An arginine on a surface loop stood out in this binding site, because the starting nanobody met it through both its backbone and its charged side chain. It belonged to the target, the tRNA threonylcarbamoyladenosine biosynthesis protein TsaE from Candidatus Spechtbacteria. All structures and outcomes described here were computed, and none was confirmed by experiment.

Target sequence: MRYISLSVGETKKFAAELVKKNYPSKKGALVFGLVGELGAGKTHFAQGAAVALGIKRNITSPTFVLMKKYGISSGELKMMYHIDCYRLDSVRDILDLGWSKIILDRRNVVFVEWAEKIKSILPRDTILIFIKDLGGEKREITID

Starting nanobody: EVQLVESGGGLVQAGGSLRLSCVASGIISDDVLLAWYRQPPGNERDWVATIYEDYIDYADSVKGRFTVSRDNAKNTLYLQMNSLEPEDTATYYCWDYRDQIWGQGTLVTVSS

Structure prediction before any mutation:
């Protein structure tokens, strides 16, 4: 599936719809892998999804802290996890954060920026989202 | 489709040992994230141990008593359980995080 977004707002709306369409997951946490160059809009995508989940806190990239988590107070969901693997040295760092428990729990929604760096520990049903910068706020979003 | 089959459960006295096996119908290699879980009667599944390459982690309740290992040539994950206690009584499951598949489970009963 390919989508052309003309603005940050459209990117966020697309993210919101995608989360709602795929929840609830049947096997474990709902996991989205975000792939794209620096500045491609991966964090904006996560922000749009967070708004759809009812999260009121500001969503900021966890590039330097690896992971941030946000409580979800509505529906059957419990937590949104936002992980940024840009500075990741080893998959072990993700495992040490409790990755195994996080992705087993169907009440979690997980967004992984630079997801290709941890492909080996991603669930097979991870939704991989490729975001390409087309200039300005225009983005090409591909779902595999 | 990958299938997981656990075996090796049974009745054992406290202080005893058992070795559980989990045989996969597909290839399991060092780069597959695998785990053992257990479900005590009337309770939720609890994490026991995780293995990925040379990374191994254990729940505090089993550290020093349980050892996880794998034999990639046999597509088999093992759990060696020593110094068993009645609170180790549970159905033990293996879990493949990549394919998100549980085995059918194998029952371990530890009598006092």
């Amino acid at each position: 599936m390919r989508y052309i977004s003309l603005s940050v707002g459209e990117t966020k709306k697309f993210a919101a719809e995608l989360v709602k369409k795929n929840y609830p997951s049947k096997k474990g946490a709902l996991v989205f892998g975000l792939v794209g160059e620096l500045g491609a809009g991966k964090t904006h995508f996560a922000q749009g999804a967070a708004v759809a989940l009812g999260i009121k806190r500001n969503i900021t990239s966890p590039t330097f802290v690896l992971m941030k988590k946000y409580g979800i107070s509505s529906g059957e969901l419990k937590m949104m996890y936002h992980i940024d693997c840009y500075r990741l040295d080893s998959v072990r760092d993700i495992l040490d954060l409790g990755w195994s428990k996080i992705i087993l729990d169907r009440r979690n929604v997980v967004f992984v920026e630079w997801a290709e760096k941890i492909k080996s520990i991603l669930p097979r049903d991870t939704i991989l989202i490729f975001i390409k910068d087309l200039g300005g706020e225009k983005r090409e979003i591909t779902i595999d | 489709e990958v299938q997981l089959v656990e075996s090796g459960g049974g009745l054992v006295q406290a202080g005893g040992s058992l070795r559980l096996s989990c045989v996969a119908s597909g290839i399991i290699s060092d780069d597959v994230l695998l785990a053992w879980y257990r479900q005590p009667p009337g309770n939720e599944r609890d994490w026991v141990a995780t293995i990925y390459e040379d990374y191994i982690d254990y729940a505090d309740s089993v550290k020093g008593r349980f050892t996880v290992s794998r034999d990639n040539a046999k597509n088999t994950l093992y759990l060696q359980m020593n110094s068993l206690e009645p609170e180790d009584t549970a159905t033990y499951y293996c879990w493949d995080y990549r394919d998100q598949i549980w085995g059918q489970g194998t029952l371990v009963t530890v009598s006092s």

Numbering ran sequentially along each chain, without an antibody scheme. The arginine was target R124, engaged by R98 and D99 in the binder's CDR3. On a helical part of the site, binder Y37, W95 and W102 gathered around target L104, while binder Y97 lay against target S100 and I103. In CDR2, binder Y52, D54 and Y55 covered the stretch from target V91 to D96. Each trial made one substitution in the running best, initially this starting design.

Trial 1, D to G at position 99, was predicted to impair binding. The aspartate had formed a salt bridge with target R124, whereas glycine made no lasting contact. The neighbouring binder R98 also lost its backbone hydrogen bond to that arginine. New hydrogen bonds appeared elsewhere, but apparently did not make up for the loosened hold on the loop.

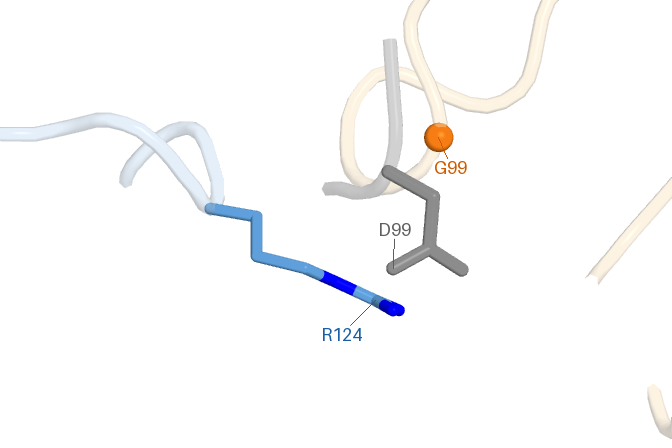
D to G at position 99 beside target R124, with the old side chain in gray, the new one in orange and the target in blue. Throughout, dashed lines are the polar contacts of just the one model drawn; the text follows the consensus of the predictions, so the two can differ.

In trial 2, D to Y at position 54, predicted affinity fell steeply. The CDR2 aspartate had paired with target R92, and the variant could not be placed reliably on the target. A bulky neutral ring cannot form that salt bridge, which may explain the loss.

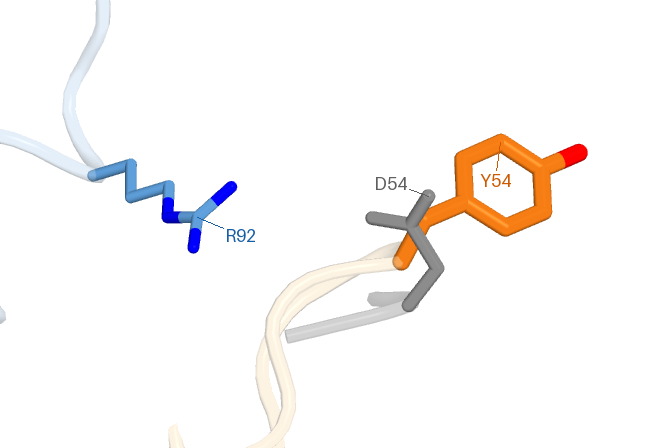
D to Y at position 54, shown with target R92.

Trial 3 changed Y to T at position 55 and scored far below the running best. The tyrosine had rested against target R92 and L95 and hydrogen-bonded to target D96. No dependable binding arrangement emerged with threonine, which was probably too short to span those residues.

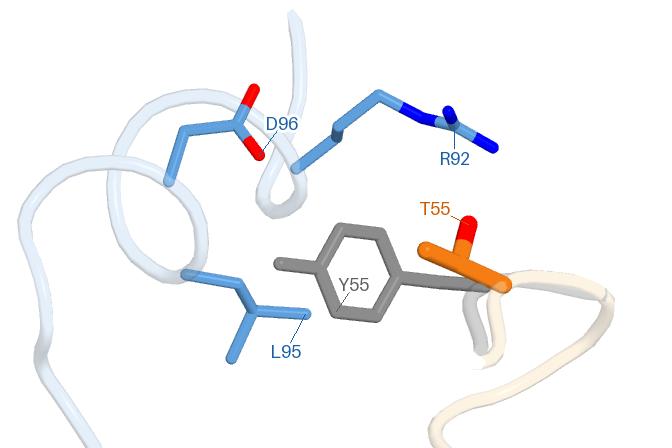
Y to T at position 55, with the variant laid onto the earlier pose beside target R92, L95 and D96.

With Y to H at position 52 in trial 4, predicted binding was essentially unchanged. Histidine preserved the hydrogen bond to target S120 and the packing against target L95 and I121, though it no longer reached target V91. A smaller polar ring seemed able to do most of the work, but the running best kept its tyrosine.

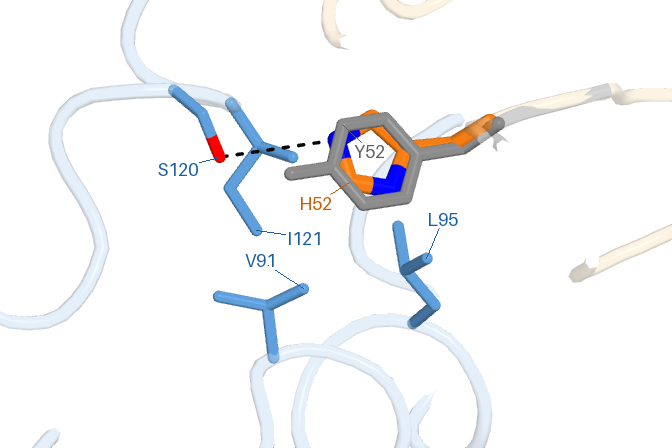
Y to H at position 52 among target V91, L95, S120 and I121.

Trial 5, D to Q at position 31, scored level with the running best and was not adopted. This CDR1 residue only grazed target S120 before and after, so its charge probably contributed little.

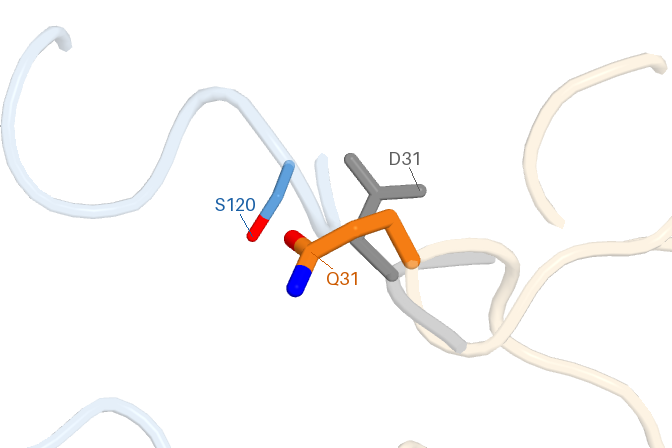
D to Q at position 31, shown with target S120.

Trial 6 substituted D to E at position 31, and predicted affinity held steady. Glutamate kept the charge and added length, yet still only brushed target S120. The starting design remained the running best.

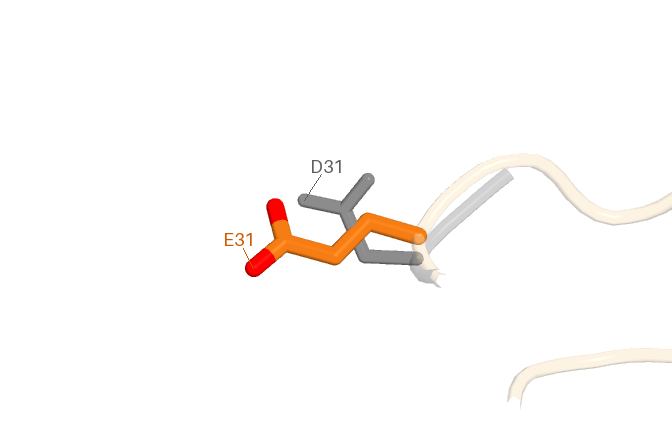
D to E at position 31, with no target residue near enough to be drawn.

After Y to R at position 97 in trial 7, the modelled interface deteriorated sharply. The tyrosine had lain against target S100 and I103, and with arginine the binder's placement became uncertain. A charged group is costly to bury, and plausibly suited this partly nonpolar patch poorly.

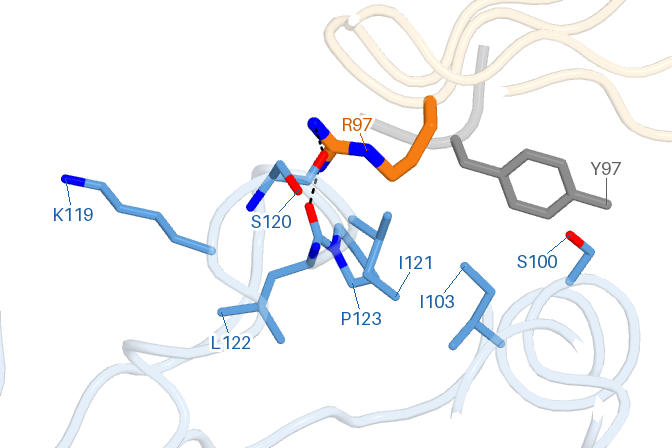
Y to R at position 97, with target S100, I103 and the loop from K119 to P123.

Trial 8, R to N at position 98, was predicted to bind much worse. Binder R98 had sat near the like charge of target R124 while their backbones shared a hydrogen bond. Removing a possible repulsion might look helpful on paper, but the variant yielded no trustworthy pose, leaving the cause of the loss unclear.

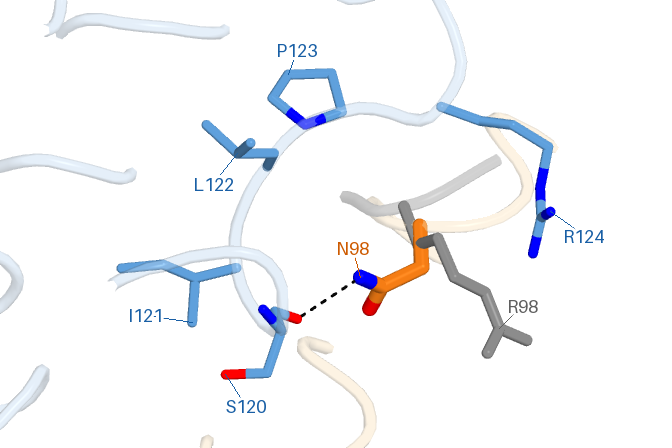
R to N at position 98 beside the target loop from S120 to R124.

Trial 9 changed W to I at position 95, and predicted affinity rose. Isoleucine leaned on target L104, as tryptophan had. The gains lay nearby: binder Y97 now reached target L104 too, and binder D99 added a backbone hydrogen bond to target K27 and packing against target R124. The smaller hydrophobic side chain may have let CDR3 settle closer. This design became the running best.

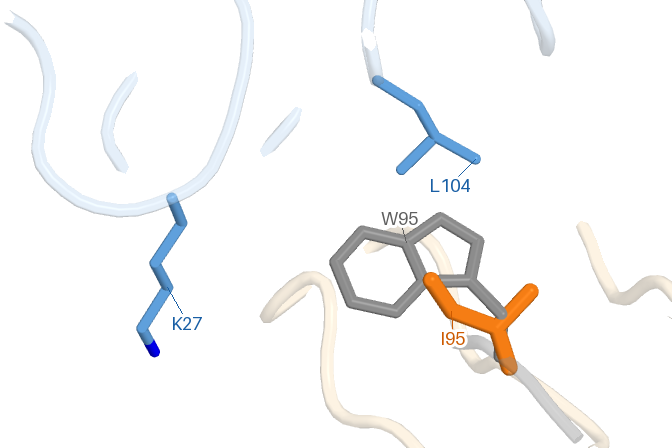
W to I at position 95, shown with target K27 and L104.

In trial 10, D to N at position 99 scored below the running best. The salt bridge to target R124 gave way to a hydrogen bond, the link to target K27 disappeared, and binder W47 and Q100 lost contacts as well. Asparagine is close to aspartate in shape, so this result and the earlier glycine both pointed to a need for negative charge.

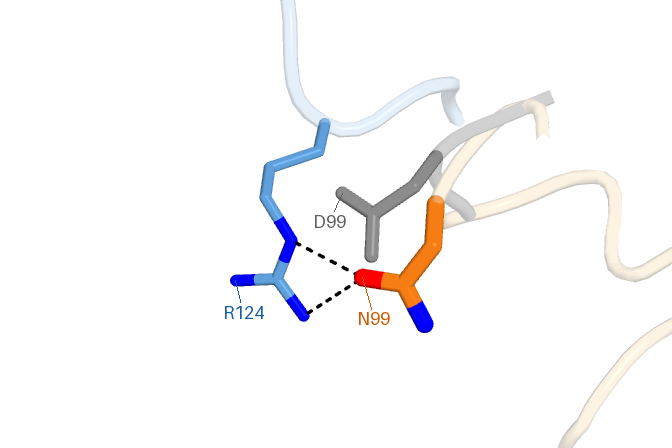
D to N at position 99, shown with target R124.

Trial 11 made the substitution R to N at position 98, now alongside binder I95, and was predicted to impair binding severely. Asparagine kept the backbone hydrogen bond with target R124 and added one to the backbone of target S120, but no longer lay against R124. Binder W47 and Q100 also came away from target K101 and L104, respectively. The long side chain's packing seemed to be worth more than a new hydrogen bond.

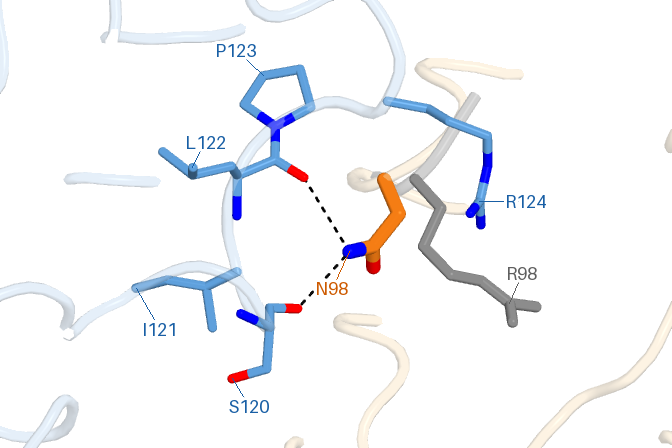
R to N at position 98, with target S120, I121, L122, P123 and R124.

With R to H at position 98 in trial 12, predicted affinity fell. Histidine retained the backbone bond and the packing with target R124, which may be why it cost less than asparagine. However, binder D99 stopped packing against target R124, and binder Q100 against target L104. Arginine thus appeared to help position its neighbours despite the nearby positive charge.

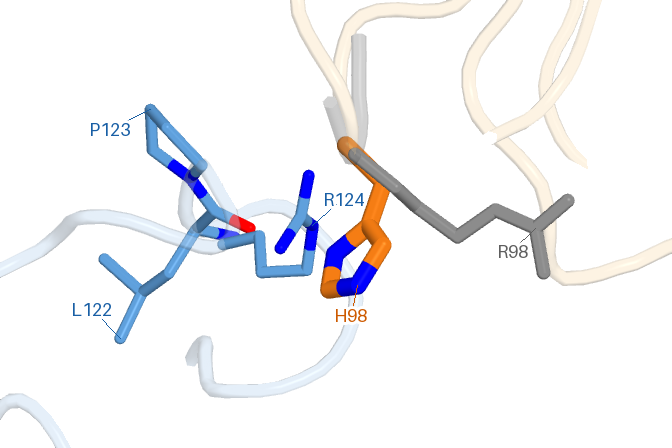
R to H at position 98 beside target L122, P123 and R124.

Trial 13, D to Y at position 31, made no appreciable difference to predicted binding and was not kept. The faint touch on target S120 vanished, and the ring found no stable partner. With glutamine and glutamate equally neutral, this position looked peripheral.

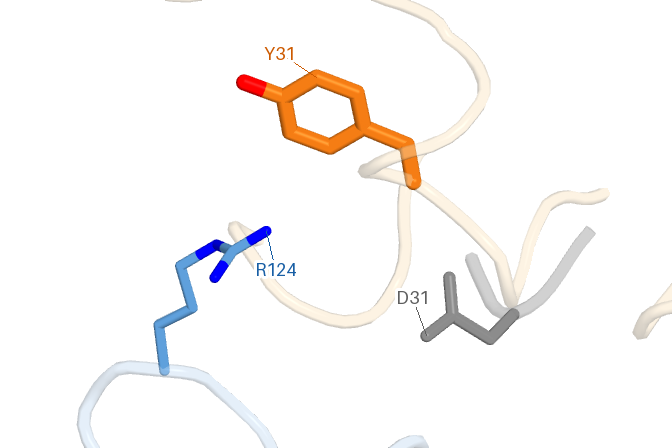
D to Y at position 31, with the old binder laid onto the new pose and target R124 drawn.

Trial 14 changed Y to Q at position 55, and the modelled interface deteriorated. Glutamine still touched target R92 but gave up target L95 and the hydrogen bond to target D96, and some CDR3 packing was lost too. Taken with the threonine result, this suggested that the site favored a broad ring with a polar tip.

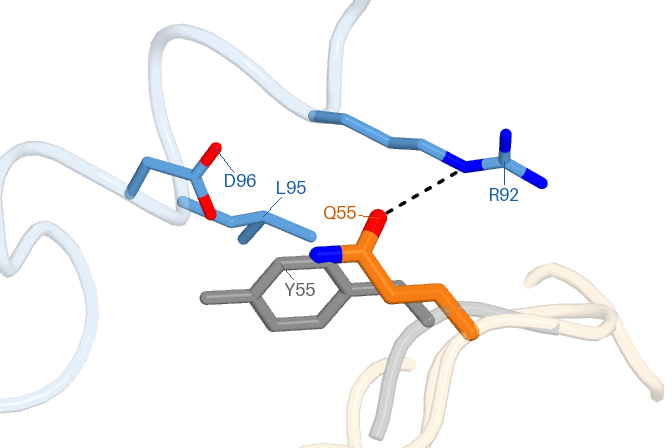
Y to Q at position 55, shown with target R92, L95 and D96.

In trial 15, Q to R at position 100 was predicted to improve binding. Like glutamine, arginine contacted target L104 and P123 and hydrogen-bonded to the backbone of target I103. It also reached target K27 and G28, bonded to the backbone of target A29 and formed a salt bridge with target D125. Its length and charged tip probably outweighed the loss of the bond between binder D99 and target K27. The substitution joined I95 in the running best.

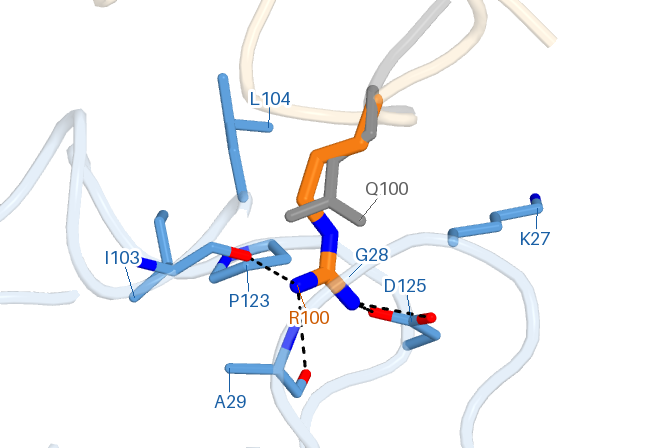
Q to R at position 100 among target K27, G28, A29, I103, L104, P123 and D125.

Trial 16, Y to V at position 97, scored above the running best and was carried forward. Valine lost the tyrosine's hydrogen bond to the backbone of target S100 but still nestled against target S100, I103 and L104. Next door, binder R98 gained packing against target S120 and I121 and a hydrogen bond to the backbone of target K119. A compact nonpolar residue may have made room for this, as the long arginine tried here would not. The gain came even though binder E1 lost a salt bridge with target K27 and binder Y52 lost its packing against target S120.

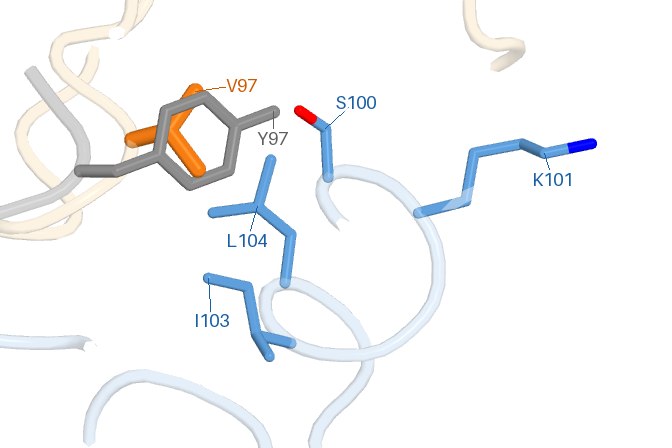
Y to V at position 97 beside target S100, K101, I103 and L104.

With Y to S at position 52, the design in trial 17 was predicted to bind worse. Tyrosine had covered target V91, L95 and I121 and hydrogen-bonded to target S120, whereas serine held no consistent contact. A new backbone hydrogen bond from binder D54 to target R92 did not compensate. Since histidine had been tolerated, the ring probably mattered more than the hydroxyl.

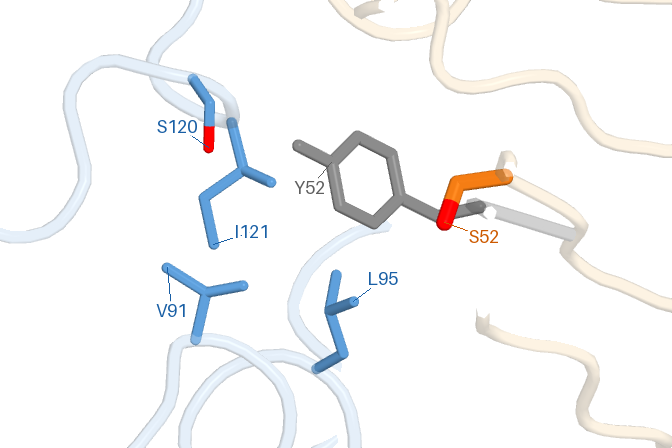
Y to S at position 52 among target V91, L95, S120 and I121.

The best design overall came from trial 16 and combined W to I at position 95, Y to V at position 97 and Q to R at position 100, all in CDR3. It was predicted to bind far better than the starting nanobody, and its interface was modelled with confidence.

Final nanobody: EVQLVESGGGLVQAGGSLRLSCVASGIISDDVLLAWYRQPPGNERDWVATIYEDYIDYADSVKGRFTVSRDNAKNTLYLQMNSLEPEDTATYYCIDVRDRIWGQGTLVTVSS

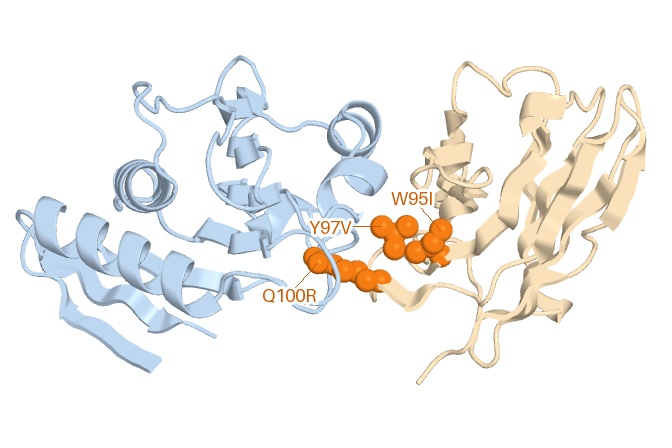
The whole final complex, with the target in pale blue, the binder in pale orange and the side chains that differ from the start as orange spheres.

Against this target, the predictions favored compact hydrophobic side chains at binder positions 95 and 97, facing target L104, with framework Y37 alongside. Along the target's loops they favored a charged run in CDR3: arginine at 98 to lie along the stretch from target K119 to R124, aspartate at 99 to pair with target R124, and arginine at 100 to reach target D125. In CDR2 they favored a polar ring at 52 over target L95 and I121, aspartate at 54 opposite target R92, and tyrosine at 55 spanning target R92, L95 and D96. Binder position 31 was indifferent to every substitution tried. The changes to avoid, by these predictions, were removing the acid at 54 or 99, giving up the ring at 52 or 55, placing arginine at 97, and shortening the arginine at 98 merely because a like charge lay nearby.